Researcher: The nanobody covers a helical face and two loops of inositol monophosphatase from Oceanospirillales. Both chains are numbered sequentially, without antibody numbering.

The target: MQPLVNLALRAARNAGQDLVRSLDRFDPYQSSDQEKSKFVADCAIGLEKSIIFELKNACPEDSYQGRETGFHSPAEGTPRNQWQICVIDDLVNFRVGLPDFAIIVSYIVNGKTEHTVVINPMNGDEFSASRGRGAQLNNRRLRCGQLREINQALIGFKTPNHTEGERAFENRQKITSLISQANDVRALGSSVLMMAYTAADRLHGAMLCDMDEFSLNAGSLIAHEAGCLTANLTGQPLIKAPADILVANPRLLKELIQKV

The starting binder: EVQLQASGGGLVQAGGSLRLSCAASRSISSLFTMGWYRQAPGKQRELVASISSSGYTNYPDSVKGRFAISRDNAENTVYLQMNSLKPEDTAVYYCNTVTFRGQQFWGQGTQVTVSS

The predicted pose of the binder on its target:
Amino acid sequence: MQPLVNLALRAARNAGQDLVRSLDRFDPYQSSDQEKSKFVADCAIGLEKSIIFELKNACPEDSYQGRETGFHSPAEGTPRNQWQICVIDDLVNFRVGLPDFAIIVSYIVNGKTEHTVVINPMNGDEFSASRGRGAQLNNRRLRCGQLREINQALIGFKTPNHTEGERAFENRQKITSLISQANDVRALGSSVLMMAYTAADRLHGAMLCDMDEFSLNAGSLIAHEAGCLTANLTGQPLIKAPADILVANPRLLKELIQKV
Amino acid sequence: EVQLQASGGGLVQAGGSLRLSCAASRSISSLFTMGWYRQAPGKQRELVASISSSGYTNYPDSVKGRFAISRDNAENTVYLQMNSLKPEDTAVYYCNTVTFRGQQFWGQGTQVTVSS
């Protein structure tokens, strides 16, 4: 296990424990809509700051990008490399009490994701990956599956963020096509977790609309290090956030690009 | 759907102040973040200020210390107080919201012109 991965896991675990404790104390049935929104924002922002504080103590020459708190300059000197932190993906699942959400901590070197951890604090899943060194779920090496036929596949999907617009309309048509051809589908909420589940062969593939940079970077490294590939919805491999993506093993990905 | 109505722009001399308002069609307490962006002619739209549902604010260095974002949940309104204005602040200012789903909604712009 890489030293920076161990650091990231420790920081994510500590935040995850705090998040679970905060959830246990929050009563959604005695809370207004305003109180729920404040609670979610307090958790996301507070724990992001806590992770960044812990990482800065160990890596004072790095910079930090928090999805909610933005850019943090290094404690010392000019920035060497960058950490990317997202405490809650997916915010809707967290807000409504569905336990499918993740903490993301990634390390970026020369614009490429070098290390990532993705943990679900509700079920104990700890995904990690390092460039060129594979992906893991807890202490087990990940390998994506070999299934090649869409009509035998369990496919995850995330709908477009907006209901209107040409891109959103076209993407919903592609999701409809996916639903009609796949053996079954799952709309689980968290895009980064659906990419990790594909890397673990819990899903055979996923079609994920409107991925942000944090989820895309983390999920892509985990998937690629497990032997999956990614492409945009027209089959191009170079993807920049915000992005619509397909992820699967290479054979199933080719079929998804052709048929969906 | 969230509809946003921005107002409060105008012409002001350098060193002056303006206060922009952004009224939302639904409770802003149920939205994840609210913010202000600006776009000068020939430039890309850039973030000027954001405020979360917890009250956490972000500003770029170019306006930090001069601009202040605030929210009034009772009025469903977000404000941008702009002090010590410079000609470089001349732009169309847009308010924006991001929902918990990640949906972005934009208001129509309000022109701010700072004369030297």

Modeller: Every structure and effect on binding here is a computational prediction, not a measurement. Each substitution alters the binder and is compared with the baseline, the best design so far.

Researcher: In CDR3, Gln103 lies against target Asn161 and hydrogen-bonds to its backbone. Would Q103E bind less well?

Modeller: Yes, far less well, by prediction, and no reliable pose emerges. Glutamate lacks the amide's hydrogen-bond donor and adds charge near target Glu164, either of which could matter.

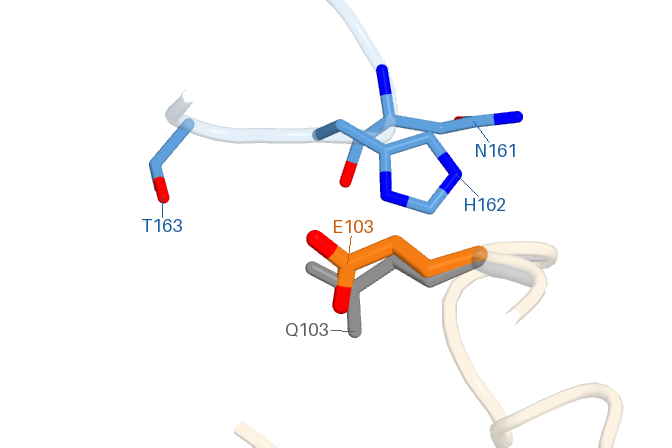
Q103E overlaid on the earlier pose beside target Asn161, His162 and Thr163, with the old side chain gray, the new orange and the target blue. These views use one predicted model apiece and draw its polar contacts as dashes; a bond that most other predictions lack is treated as absent in the text.

Researcher: Tyr56 in CDR2 contacts target Ile45, Lys49 and Thr69; Phe100 in CDR3 contacts target Ser37, Val40, Leu91 and Arg95. Would Y56F+F100L destabilise the complex?

Modeller: Yes, it is likely much destabilised. The pose is again uncertain, and losing the hydroxyl cannot be separated from losing the ring.

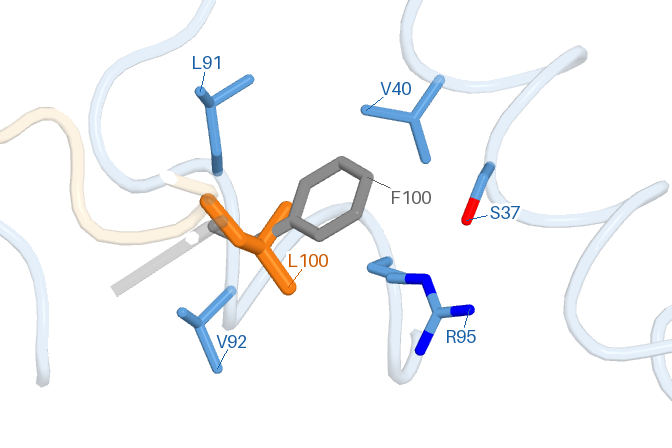
F100L near target Ser37, Val40, Leu91 and Arg95.

Researcher: Phe32 in CDR1 rests against target Ala41, Glu68 and Leu91. Does F32Y help or hurt?

Modeller: It is predicted to help and joins the baseline. The ring keeps its contacts, and the added hydroxyl hydrogen-bonds to Glu68, probably explaining the gain.

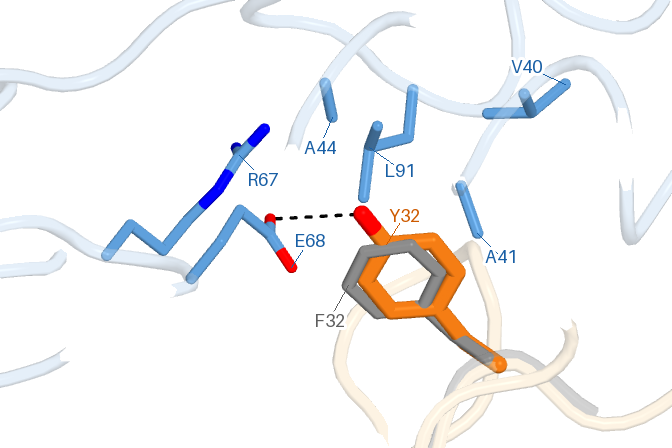
F32Y among target Ala41, Glu68 and Leu91.

Researcher: Ser52 in CDR2 only grazes target Ala41 and Ile45. Does S52F retain, exceed or fall short of baseline binding?

Modeller: It exceeds it in the prediction and is carried forward. The ring lies against target Ile45 and Glu68, apparently filling space that serine left empty.

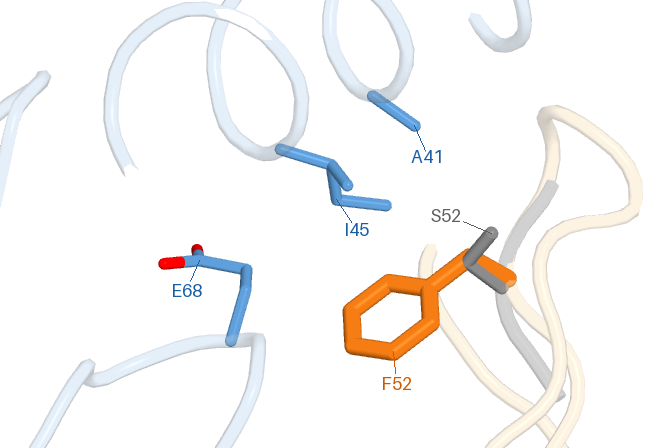
S52F beside target Ala41, Ile45 and Glu68.

Researcher: Tyr56 spans target Ile45, Lys49 and Thr69, while Gln103 contacts target Asn161 and His162. Would Y56L+Q103N bind less well?

Modeller: Yes, predicted binding drops sharply. Leu56 reaches only Ile45, and Asn103 holds Asn161 but loses His162. Binder Asn58 also loses its bond to the backbone of target Glu68. Either shortened side chain could be responsible.

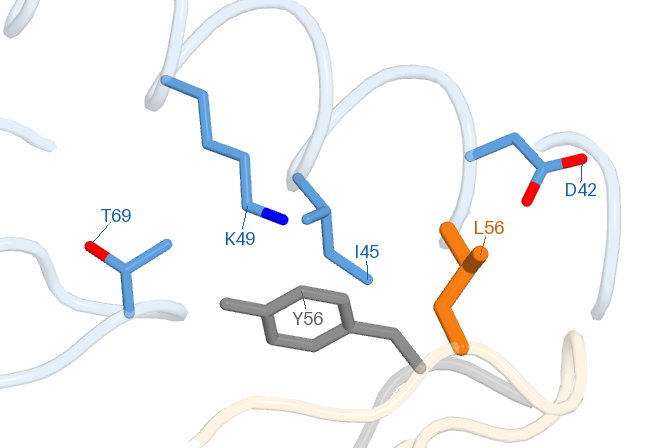
Y56L near target Ile45, Lys49 and Thr69.

Researcher: Ile28 in CDR1 has no consistent target contact. Would I28L destabilise the complex?

Modeller: No, stability likely stays the same, so the baseline stands. Leu28 stays off the target too, although binder Ser29 gains contact with target Asp33, and framework Asn73 bonds to target Gln34.

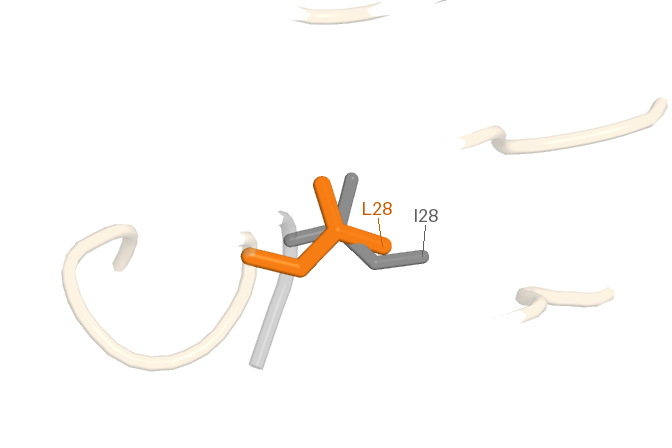
I28L, with no target residue close enough to draw.

Researcher: Ser29 touches target Gln34 and bonds through its backbone to target Ser37. Tyr32 sits against target Ala41 and Leu91, bonding to Glu68. Does S29D+Y32L help or hurt?

Modeller: It hurts badly in the model. Asp29 keeps serine's contacts, whereas Leu32 merely brushes its neighbours and cannot bond to Glu68. That suggests position 32, though the aspartate's charge may contribute.

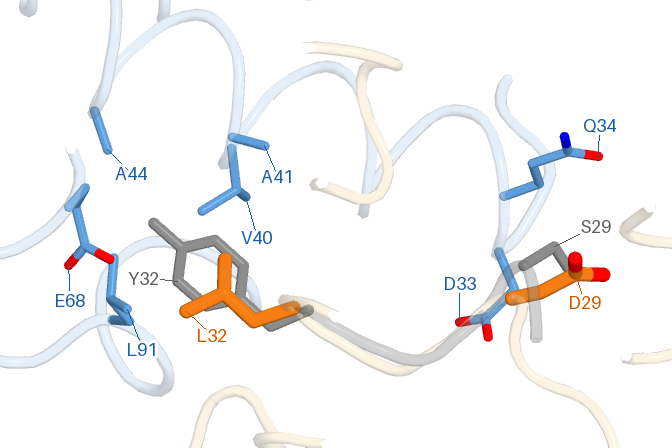
S29D+Y32L near target Asp33, Gln34, Ala41, Glu68 and Leu91.

Researcher: Tyr32 both lies against target Glu68 and bonds to it. How does Y32H compare with the baseline?

Modeller: Its predicted binding falls far short. Histidine keeps the bond and still contacts target Ala41 and Leu91, but no longer packs against Glu68. Binder Ser54 also loses target Ala41 and Asp42. The larger ring's fit seems to matter beyond the hydrogen bond.

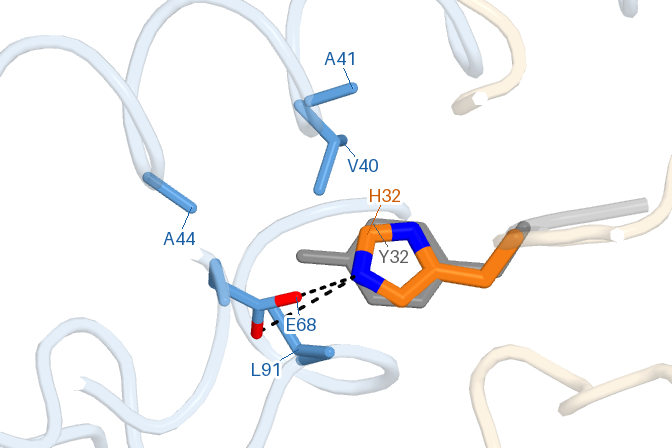
Y32H among target Ala41, Glu68 and Leu91.

Researcher: Leu31 in CDR1 makes no lasting target contact. Would L31F bind less well?

Modeller: No, it is expected to bind about as well, and is not kept. The ring finds no partner either, and binder Phe105 loses contact with target His162 at no evident cost.

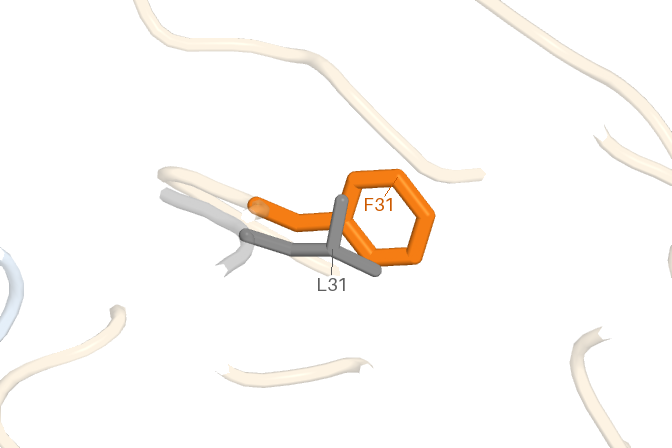
L31F, with no target residue within drawing range.

Researcher: Ser53 in CDR2 touches target Ser37 and bonds to its backbone. Would S53G destabilise the complex?

Modeller: Yes, likely by a lot. Glycine loses both interactions, and neighbouring Ser54 loses target Ala41 and Asp42. The serine probably anchors this loop to the helix, and glycine's flexibility may loosen it further.

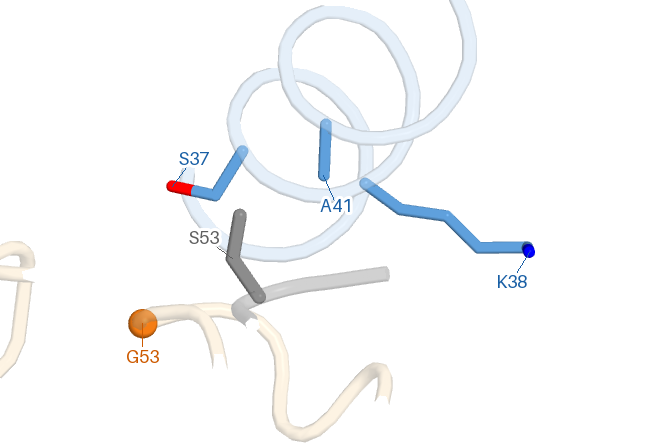
S53G beside target Ser37, Lys38 and Ala41.

Researcher: Back at Tyr32, against target Ala41, Glu68 and Leu91, does Y32R help or hurt?

Modeller: It is predicted to hurt greatly. Arginine forms a salt bridge with Glu68, but approaches positively charged target Arg67 and loses Ala41. Binder Ser29 and Asn58 lose hydrogen bonds too. Repulsion and poorer packing plausibly outweigh the bridge.

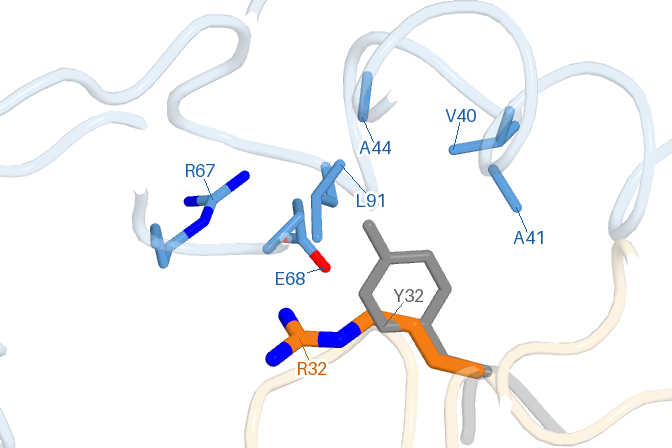
Y32R near target Ala41, Arg67, Glu68 and Leu91.

Researcher: Ile28 sits off the target, and Gly102 in CDR3 now only skims target Asn161. Does I28L+G102N retain, exceed or fall short of baseline binding?

Modeller: It retains it, by prediction, and the baseline is unchanged. Leu28 grazes target Gln34, and Asn102 bonds to Asn161 through its own backbone, without apparent benefit.

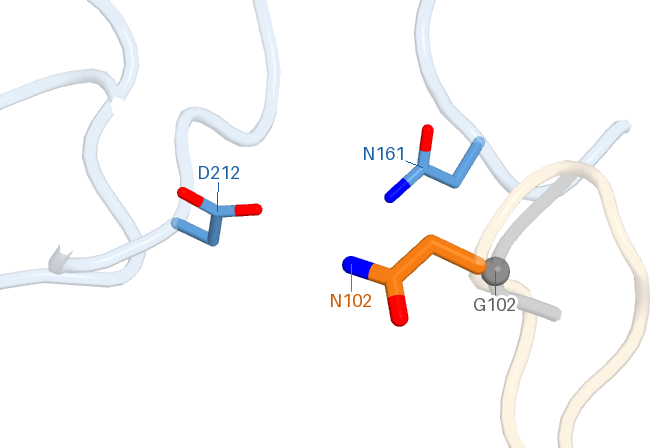
G102N near target Asn161 and Asp212.

Researcher: Arg101 in CDR3 hydrogen-bonds to target Thr159 and to the backbones of Thr159 and Pro160. Would R101I bind less well?

Modeller: Yes, much less well in the model. Isoleucine contacts target Val92 instead, but its side chain offers no hydrogen bonds. Arginine's long reach and multiple donors probably secure this target loop.

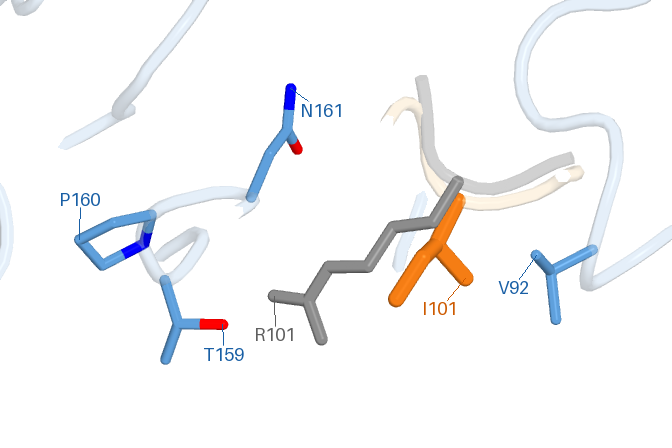
R101I near target Val92, Thr159 and Pro160.

Researcher: Phe52 rests on target Ile45 and Glu68, and Gly102 lightly touches target Asn161. Would F52Y+G102H destabilise the complex?

Modeller: Yes, it is likely destabilised severely. Tyr52 adds hydrogen bonds to Glu68, and His102 reaches target Arg67 and Leu91, while binder Tyr56 loses target Thr69. These mostly added contacts do not explain the drop, and neither substitution can be singled out.

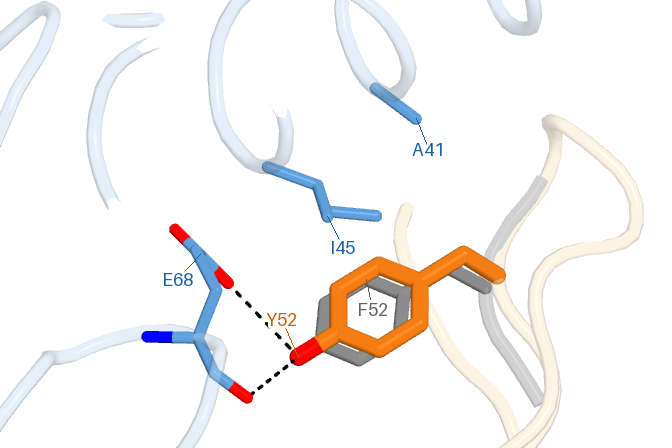
F52Y beside target Ala41, Ile45 and Glu68.

Researcher: Neither Ile28 nor Leu31 consistently touches the target. Does I28L+L31F help or hurt?

Modeller: The pair is predicted to help and enters the baseline, though neither helped alone. Leu28 grazes target Gln34, and Phe31 stays clear. Binder Ser29 and Asn73 gain packing against target Asp33 and Gln34, respectively. CDR1 may settle differently, but I28L alone gave similar contacts, so the cause is unclear.

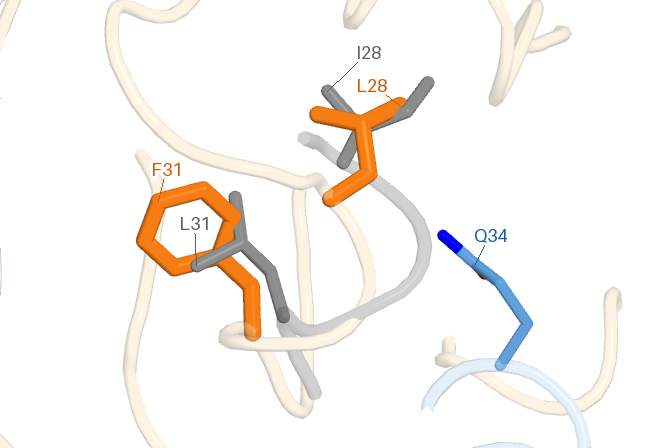
I28L+L31F near target Gln34.

Researcher: Phe52 covers target Ile45 and Glu68. Where does F52Q stand against the baseline?

Modeller: Far short of it in predicted binding. Glutamine bonds to Glu68 but gives up the ring's packing. As with serine, the nonpolar Ile45 is probably left poorly covered.

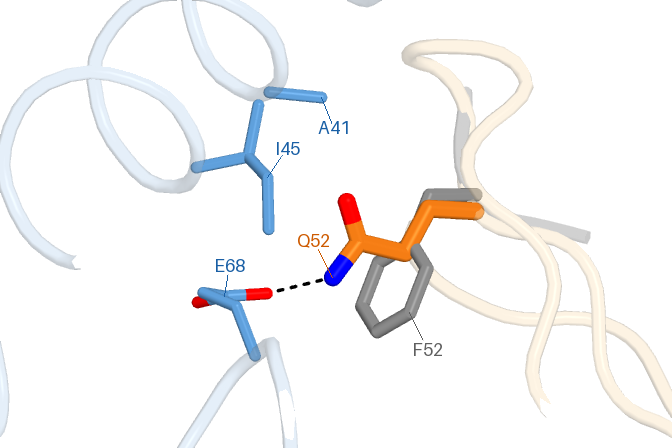
F52Q beside target Ala41, Ile45 and Glu68.

Researcher: Which design is best overall, and what does this target want?

Modeller: The best carries I28L+L31F+F32Y+S52F, with a confidently modelled interface and much better predicted binding than the start.

Its sequence: EVQLQASGGGLVQAGGSLRLSCAASRSLSSFYTMGWYRQAPGKQRELVASIFSSGYTNYPDSVKGRFAISRDNAENTVYLQMNSLKPEDTAVYYCNTVTFRGQQFWGQGTQVTVSS

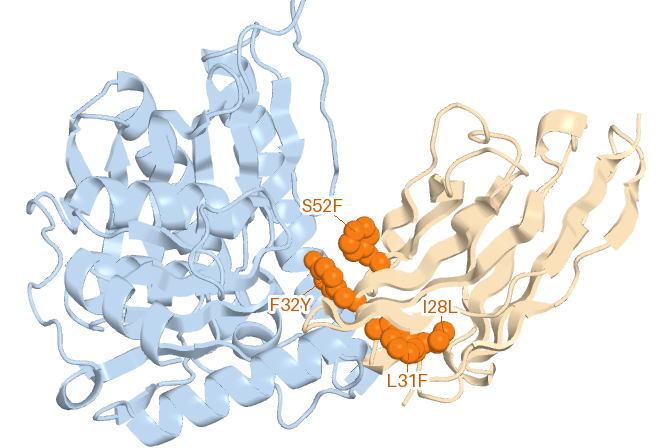
The whole final complex, target pale blue and binder pale orange, with changed side chains as orange spheres.

Modeller: The predictions favor aromatic packing around target Ala41, Ile45, Glu68 and Leu91: tyrosine at binder position 32, whose hydroxyl also bonds to Glu68, and phenylalanine at 52. Binder Tyr56 and Phe100 extend that surface and look worth keeping, though they were changed only in pairs.

They also favor polar anchors: binder Ser53 against target Ser37, and binder Arg101 and Gln103 along the target loop from Thr159 to Asn161. At the binder's edge, Leu28 and Phe31 are favored together.

They disfavor glutamate at binder position 103, arginine at 32 beside target Arg67, removing the anchors' hydrogen bonds, and trading ring packing for a polar bond to Glu68.